Engineer: The target is a low-complexity protein from Hyellaceae: MDIKELLQQYAMGKRDFRGIDCFNSYLGWLDLRGINLSNANLSLAILEGVELTAANLSKANLSRSDLTAANLYKANLRGANLQGADLRGAELAYANLLGADLRCASLIGADLSNAILPDGSMMPERTIIQKRKAIA

The starting design is this minibinder: NFTMDALPETESAAEALFQIVEENSDDDDDEIRIIMSNPDDPDEDVVFTYEKNDDGEFELTAIDLVDKDDQ

Predicted starting complex, target first:
């Protein structure tokens, strides 16, 4: 589906976009709150700063997507493929990631307050991840 | 010292995140720190420190309670 067509239909009140193909699409900073993108192909999509509060992204392919600073508050990400996704600074509070694939994803700076991780573990209210490199 | 009963879910959450973060580590990384709020004291963080051993594998080396404003 053409992104312009998606946005027009969304503005008219449509929320059901299950299974659409948005491979390598630019969706940054758009307001897509409550959209149903379950089973959508969003691989390599640019979703920086997108508003996806309460979106349904279950079983979506988000592999290698740019989700930096995206708002995924209370999003349904059950079974989503997030392999290699960039989630730095993303808002994931209360998001449900049960069964999602987070291998190679970056979560530094993400807000995982009360999120459900892929194995069903619940995150505490504040979660910060740091890495340090060896001093050469 | 540490409260013995305060942290089992926090330790489980830290381990789940560590598995993801370790998979993304490159050979130059020598420390991973996971910082989480203490469920029994919201003004405290629990800091899980993972360091590479002599075999190059990360292992948990410290669990510390730190005032969240003193990081």

How does it sit?

Analyst: It has no reliable predicted position. Every structure and outcome here is computed, not measured. Residues numbered up to 71 are the binder's, and all higher ones are the target's.

Engineer: Does changing Glu23 to Gln, in the helix, improve it?

Analyst: It appears so in the prediction, making this the current lead. The binder settles into place, with Gln23 grazing the target's Arg103. So faint a contact doesn't explain the gain.

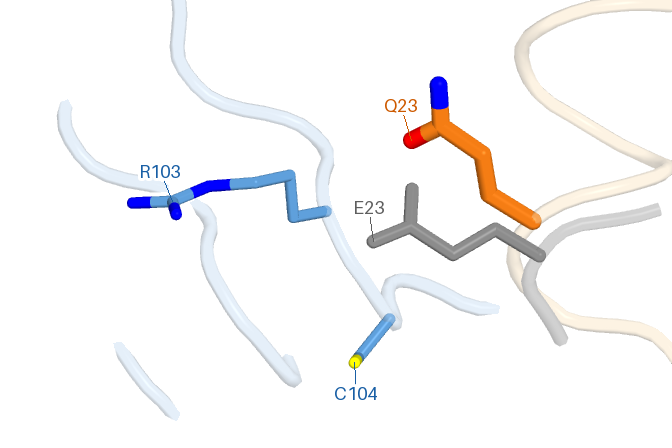
Glu23 to Gln near Arg103 and Cys104, with the old side chain gray, the new orange and target residues blue. Only one of the repeated predictions is pictured each time, with dashes for its possible hydrogen bonds; a bond that most other predictions lack is treated as absent in the text.

Engineer: Ile35, in the first strand, pairs backbones with the target's Ile128 and rests against Gln130. After Ile35 to Thr, is binding more or less avid?

Analyst: Predicted binding looks unchanged, so Ile stays. Thr keeps the pairing but loses Gln130, while new hydrogen bonds elsewhere to Glu125 and Arg126 may compensate.

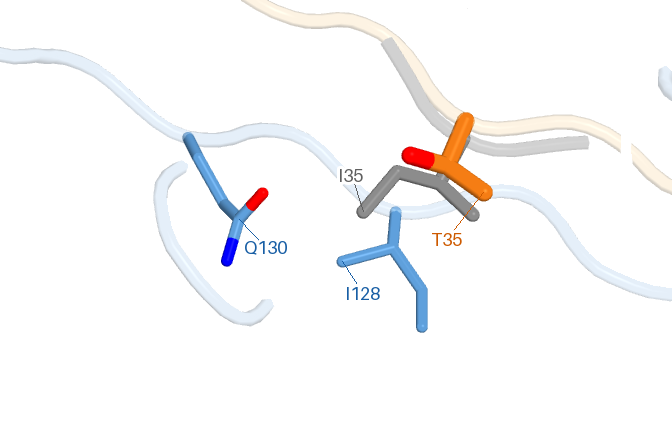
Ile35 to Thr, with Ile128 and Gln130.

Engineer: Arg33, on the same strand, pairs backbones with Gln130. Does Arg33 to Asn bind more tightly?

Analyst: No, less tightly in the model, with no dependable placement. Asn is a poor strand former, which may undermine the pairing.

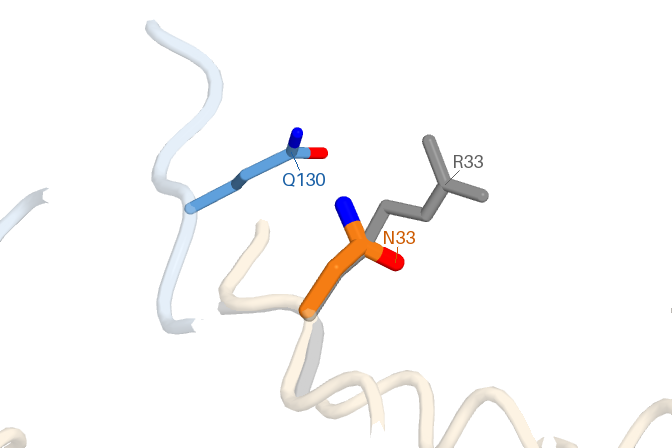
Arg33 to Asn, with Gln130.

Engineer: Take Ala16 to Phe, Leu17 to Ala, Asp26 to Asn and Ile32 to Val. Ala16 skims Leu117, Asp119 and Ser121; Leu17 nestles against Leu112, Leu117, Met123 and Ile129; Asp26 salt-bridges Lys133; Ile32 leans on Lys131. Gain or loss?

Analyst: A predicted loss, and the position becomes uncertain. Shrinking Leu17 could empty a hydrophobic patch, but the changes aren't separated.

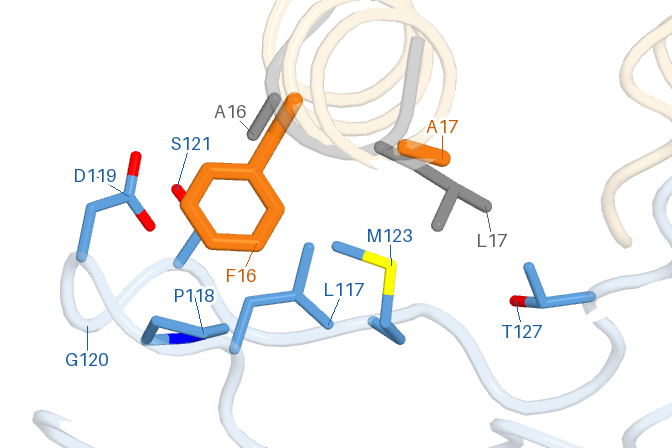
Ala16 to Phe and Leu17 to Ala, overlaid on the earlier pose near Leu117, Asp119 and Met123.

Engineer: Is Ile32 to Val alone, against Lys131, beneficial, detrimental or neutral?

Analyst: Detrimental, as computed, again without a settled position. One methyl group may matter for packing here, and this change could account for the previous loss.

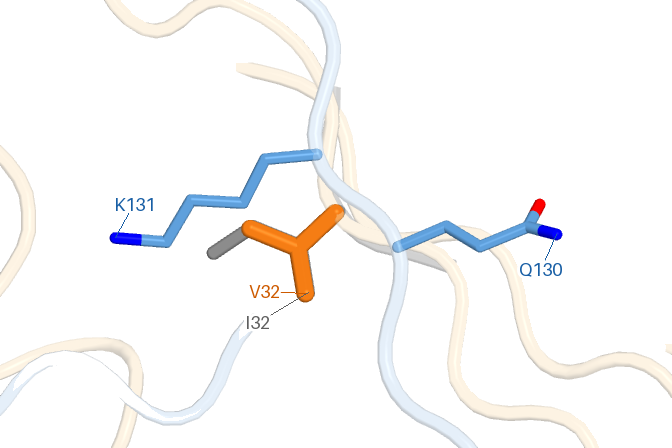
Ile32 to Val, with Gln130 and Lys131.

Engineer: Next are Ala16 to Lys, Val21 to Thr, Asp30 to Lys and Glu31 to Gln. Ala16 skims Asp119 and its neighbors, Val21 contacts Ile129, and both acids pair backbones and form salt bridges with Arg132. Is this an improvement?

Analyst: It appears not; predicted binding worsens sharply, with no trustworthy pose. Removing both acids beside Arg132 is a plausible cause, as is making position 21 polar.

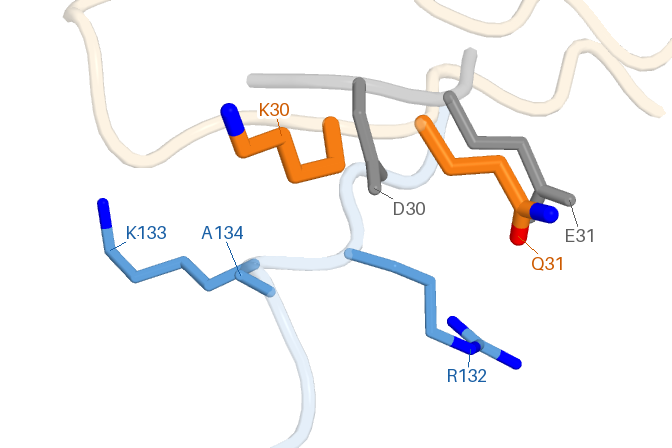
Asp30 to Lys and Glu31 to Gln, with Arg132, Lys133 and Ala134.

Engineer: Asn24, ending the helix, lies against Cys104, Ala105 and Ser106 and hydrogen-bonds to Ala105 and Lys131. After Asn24 to Gly, is binding more or less avid?

Analyst: More avid, the prediction suggests, and this becomes the lead. Gly only brushes residues 104 to 106, and three salt bridges to Lys133 disappear, though Ser37 gains a hydrogen bond to Glu125. Perhaps glycine relieves strain where the helix ends.

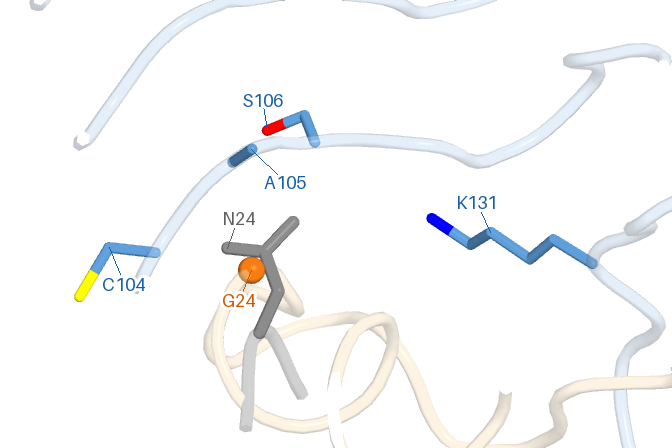
Asn24 to Gly, with Cys104, Ala105, Ser106 and Lys131.

Engineer: Consider Gly24 to Ala, Glu31 to Asp, Ile35 to Tyr and Ser37 to Tyr. Gly24 brushes that loop, while the others pair backbones with Arg132, Ile128 and Arg126 respectively. Does it bind more tightly?

Analyst: No, far less tightly in the model, and its placement is unresolved. Two bulky rings might crowd the paired strands, though no change is isolated.

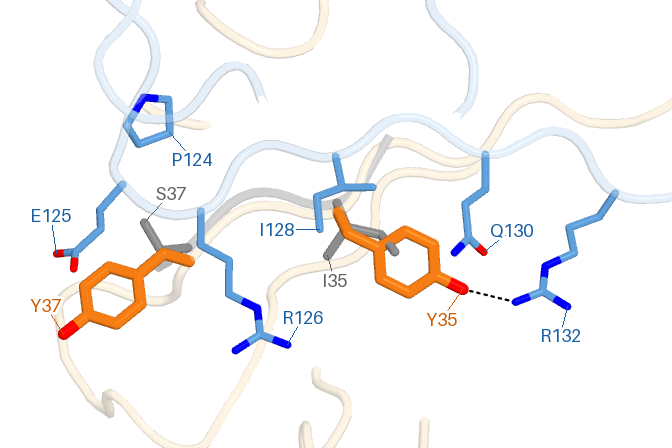
Ile35 to Tyr and Ser37 to Tyr, near Arg126, Ile128 and Gln130.

Engineer: Now Ala16 to Lys, Asp28 to Gln and Met36 to Leu. Ala16 skims Leu117, Asp119 and Ser121, loop residue Asp28 grazes Lys131, and Met36 covers Met123, Pro124 and Thr127. Gain or loss?

Analyst: A predicted gain, and all three carry forward. Lys16 salt-bridges Asp119 and hydrogen-bonds to Ser121, Leu36 keeps Pro124 and Thr127, and Gln28 makes no lasting contact. Leu17 loses Leu117. The charge pair may help, which suggests Lys16 wasn't the trouble in its earlier combination.

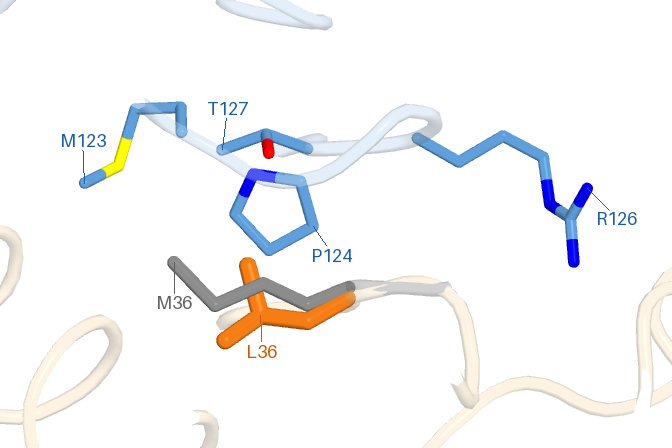
Met36 to Leu, with Met123, Pro124, Arg126 and Thr127.

Engineer: How would you label Ala13 to Ile, Ser25 to Glu, Gln28 back to Asp and Asp30 to Gly? Ala13, in the helix, grazes Met123 and Pro124; the others have no stable contacts now.

Analyst: Beneficial, as computed, giving a new lead. Ile13 packs against Met123, and Glu25 lies on Ile108 and salt-bridges Lys131. Asp28 stays free, Gly30 brushes Arg132 and Lys133, and Glu31 regains its pairing with Arg132. Added hydrophobic contact and matched charges probably both contribute.

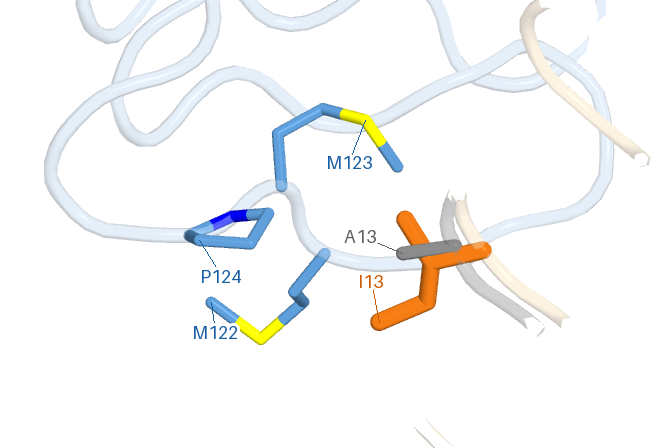
Ala13 to Ile, with Met122, Met123 and Pro124.

Engineer: Take Ile20 to Val, Asp29 to Glu, Arg33 to Lys and Ser37 to Asp. Ile20 contacts Leu102, Asp29 grazes Ala134, Arg33 bonds to Gln130 and lies along Arg132, and Ser37 bonds to the Glu125 and Arg126 backbone. Is the binder improved?

Analyst: It appears not; modelled binding is much worse. Val20 keeps Leu102, Glu29 grazes Lys131, and Lys33 retains only the backbone pairing. Asp37 sits near the like-charged Glu125, and Pro42 and Glu44 lose their hydrogen bonds to Arg126. Repulsion may contribute.

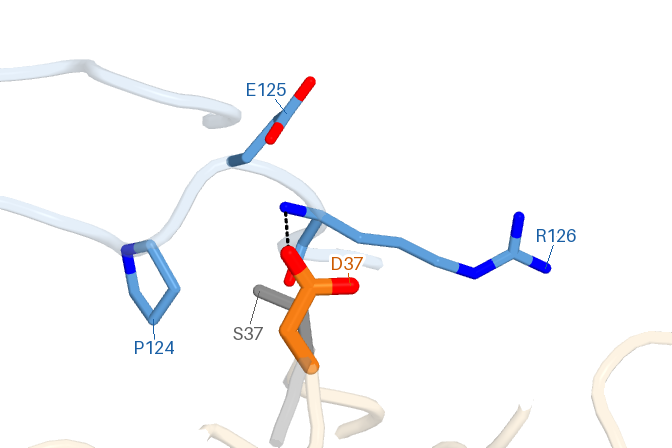
Ser37 to Asp, with Pro124, Glu125 and Arg126.

Engineer: Glu25 touches Ile108 and salt-bridges Lys131. After Glu25 to Asp, is binding more or less avid?

Analyst: Less avid, by prediction. Asp keeps Ile108 but loses the salt bridge, probably because it is too short. Packing also shifts along the helix.

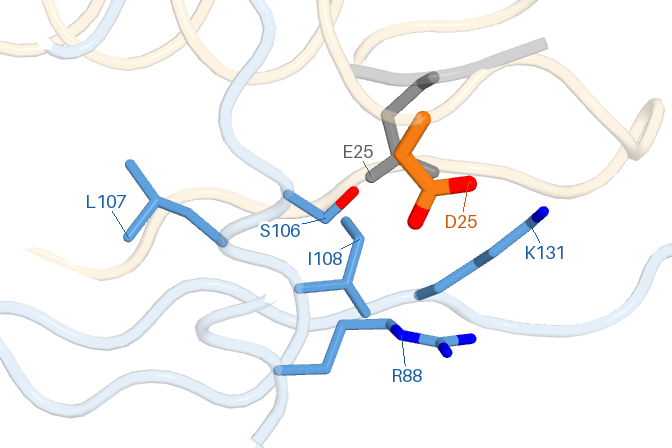
Glu25 to Asp, near Ile108 and Lys131.

Engineer: Next come Glu22 to Leu, Glu25 to Ser and Ile32 to Lys. Glu22 has no steady partner, Glu25 holds Ile108 and Lys131, and Ile32 now just skims Gln130. Does it bind more tightly?

Analyst: No, much less tightly in the model. Leu22 and Ser25 make no lasting contacts, Lys32 meets Ile108, Val21 leaves Leu107, and Pro42 and Glu44 release Arg126. Losing the Glu25 salt bridge again is one likely factor.

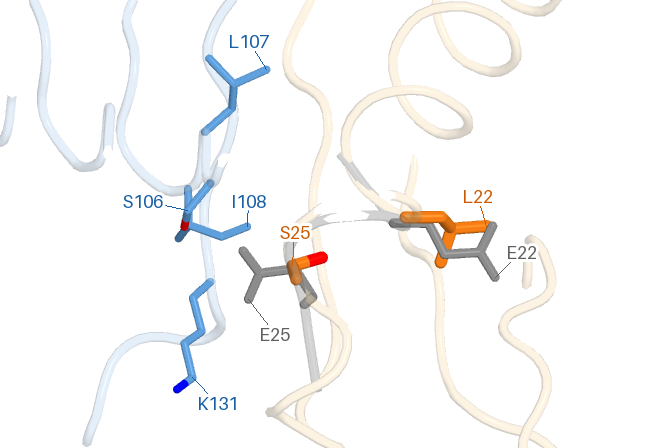
Glu25 to Ser and Glu22 to Leu, with Ser106, Leu107, Ile108 and Lys131.

Engineer: Consider Lys16 to Gln, Leu17 to Met, Leu36 to Tyr and Ser37 to Ala. Lys16 holds Asp119 and Ser121, Leu17 contacts Ile129, Leu36 rests on Pro124 and Thr127, and Ser37 bonds to Glu125 and Arg126. Gain or loss?

Analyst: A large predicted loss, with no reliable placement. Gln cannot form the salt bridge and Ala lacks the hydroxyl, but any of the four could be responsible.

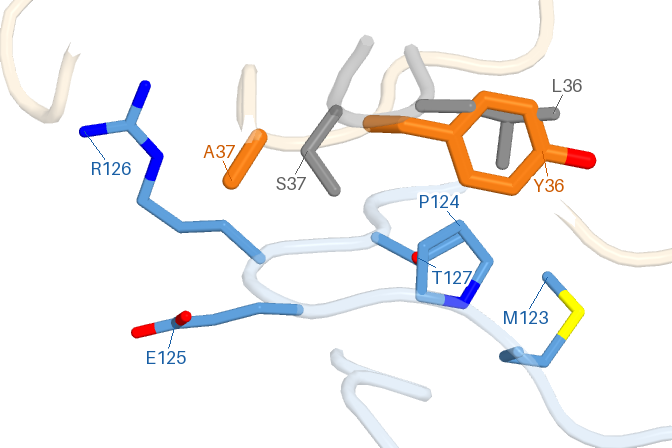
Ser37 to Ala and Leu36 to Tyr, with target residues Met123 through Thr127.

Engineer: How would you label Gln23 to Ala, Asp27 to Asn, Ile32 to Leu and Ser37 to Asp? Gln23 now hydrogen-bonds to Cys104's backbone, Asp27 touches Lys131, Ile32 skims Gln130, and Ser37 bonds to Glu125 and Arg126.

Analyst: Strongly detrimental, as computed. Ala23 merely grazes Cys104, Asn27 lets go, and Leu32 makes only faint contacts. Asp37 keeps the backbone pairing but not serine's other hydrogen bonds, and Pro42 and Glu44 again lose Arg126. Asp37 is suspect, though never tested alone.

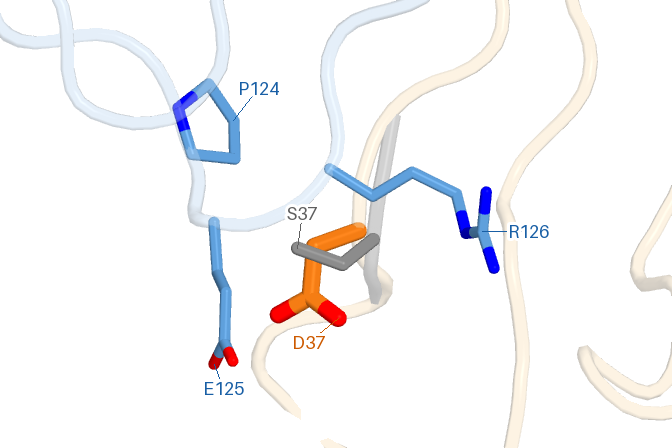
Ser37 to Asp, beside Pro124, Glu125 and Arg126.

Engineer: Leu36 rests on Pro124 and Thr127. Does Leu36 to Tyr alone improve the binder?

Analyst: It appears not; predicted binding falls steeply and the pose becomes uncertain. This spot accepts Met or Leu but seems too tight for an aromatic ring. That could suffice to explain the earlier design containing Tyr36.

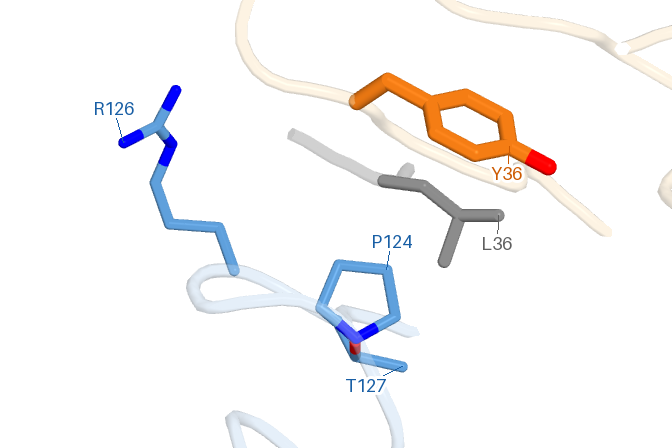
Leu36 to Tyr, overlaid on the earlier pose with Pro124, Arg126 and Thr127.

Engineer: Glu22, in the helix, has no steady target partner. After Glu22 to Lys, is binding more or less avid?

Analyst: More avid, the model suggests, so it joins the lead. Lys22 has no partner either, so contacts don't explain this. It might ease repulsion within a very acidic binder.

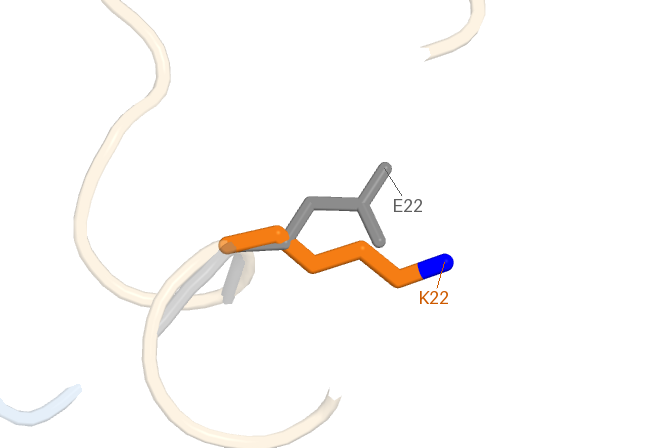
Glu22 to Lys, with no target residue close enough to draw.

Engineer: Gln19, also in the helix, likewise lacks a partner. Does Gln19 to Glu bind more tightly?

Analyst: No, about as tightly by prediction, so Gln stays. Glu19 also stays clear of the target, which probably explains the indifference.

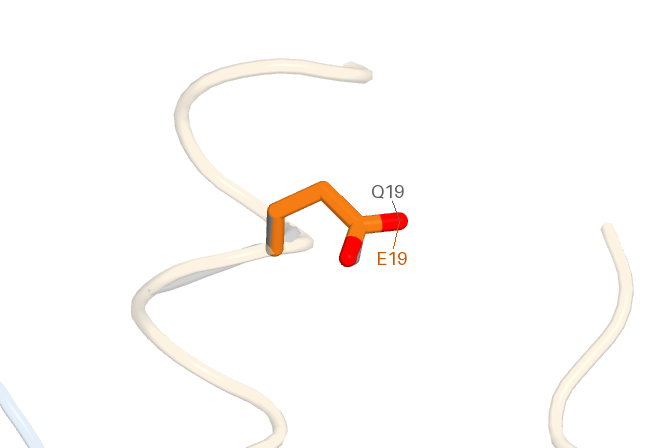
Gln19 to Glu, with no target residue near enough to show.

Engineer: Which design is best overall?

Analyst: The lead carrying Lys22, with a confidently modelled interface and predicted binding far better than the start: NFTMDALPETESIAEKLFQIVKQGEDDDDGEIRIILSNPDDPDEDVVFTYEKNDDGEFELTAIDLVDKDDQ

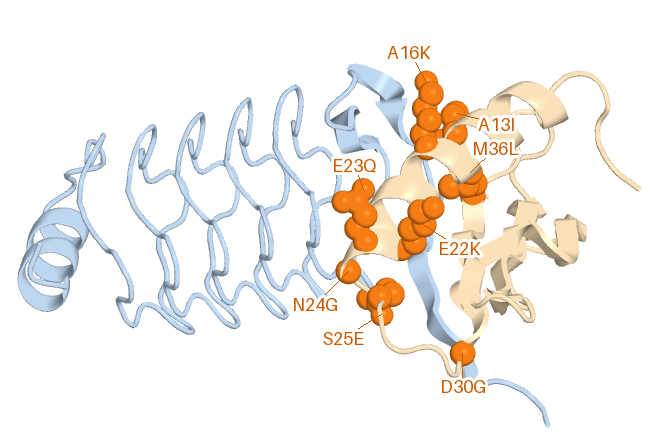
The final complex, target pale blue and binder pale orange, with side chains that differ from the start as orange spheres.

Engineer: What does this target want from a binder?

Analyst: The predictions favor a strand that pairs through binder positions 31, 33, 35 and 37 with the target's Arg132, Gln130, Ile128 and Arg126. Beside it, they favor aliphatic side chains: Ile13 on Met123, Leu17 and Val21 on Ile129, Ile20 on Leu102, and Leu36 on Pro124 and Thr127.

Around that core, they favor Lys16 facing Asp119, a full-length Glu25 and Asp27 facing Lys131, and Asp45 facing Arg126. Gln23 and Ser37 supply neutral hydrogen bonds to the target's backbone, while Gly24 and Lys22 seem to help indirectly.

They disfavor Tyr at 36, Asn at 33, and shortening Ile32 or Glu25. Asp at 37, near Glu125, also looks risky, though that evidence comes only from combined changes.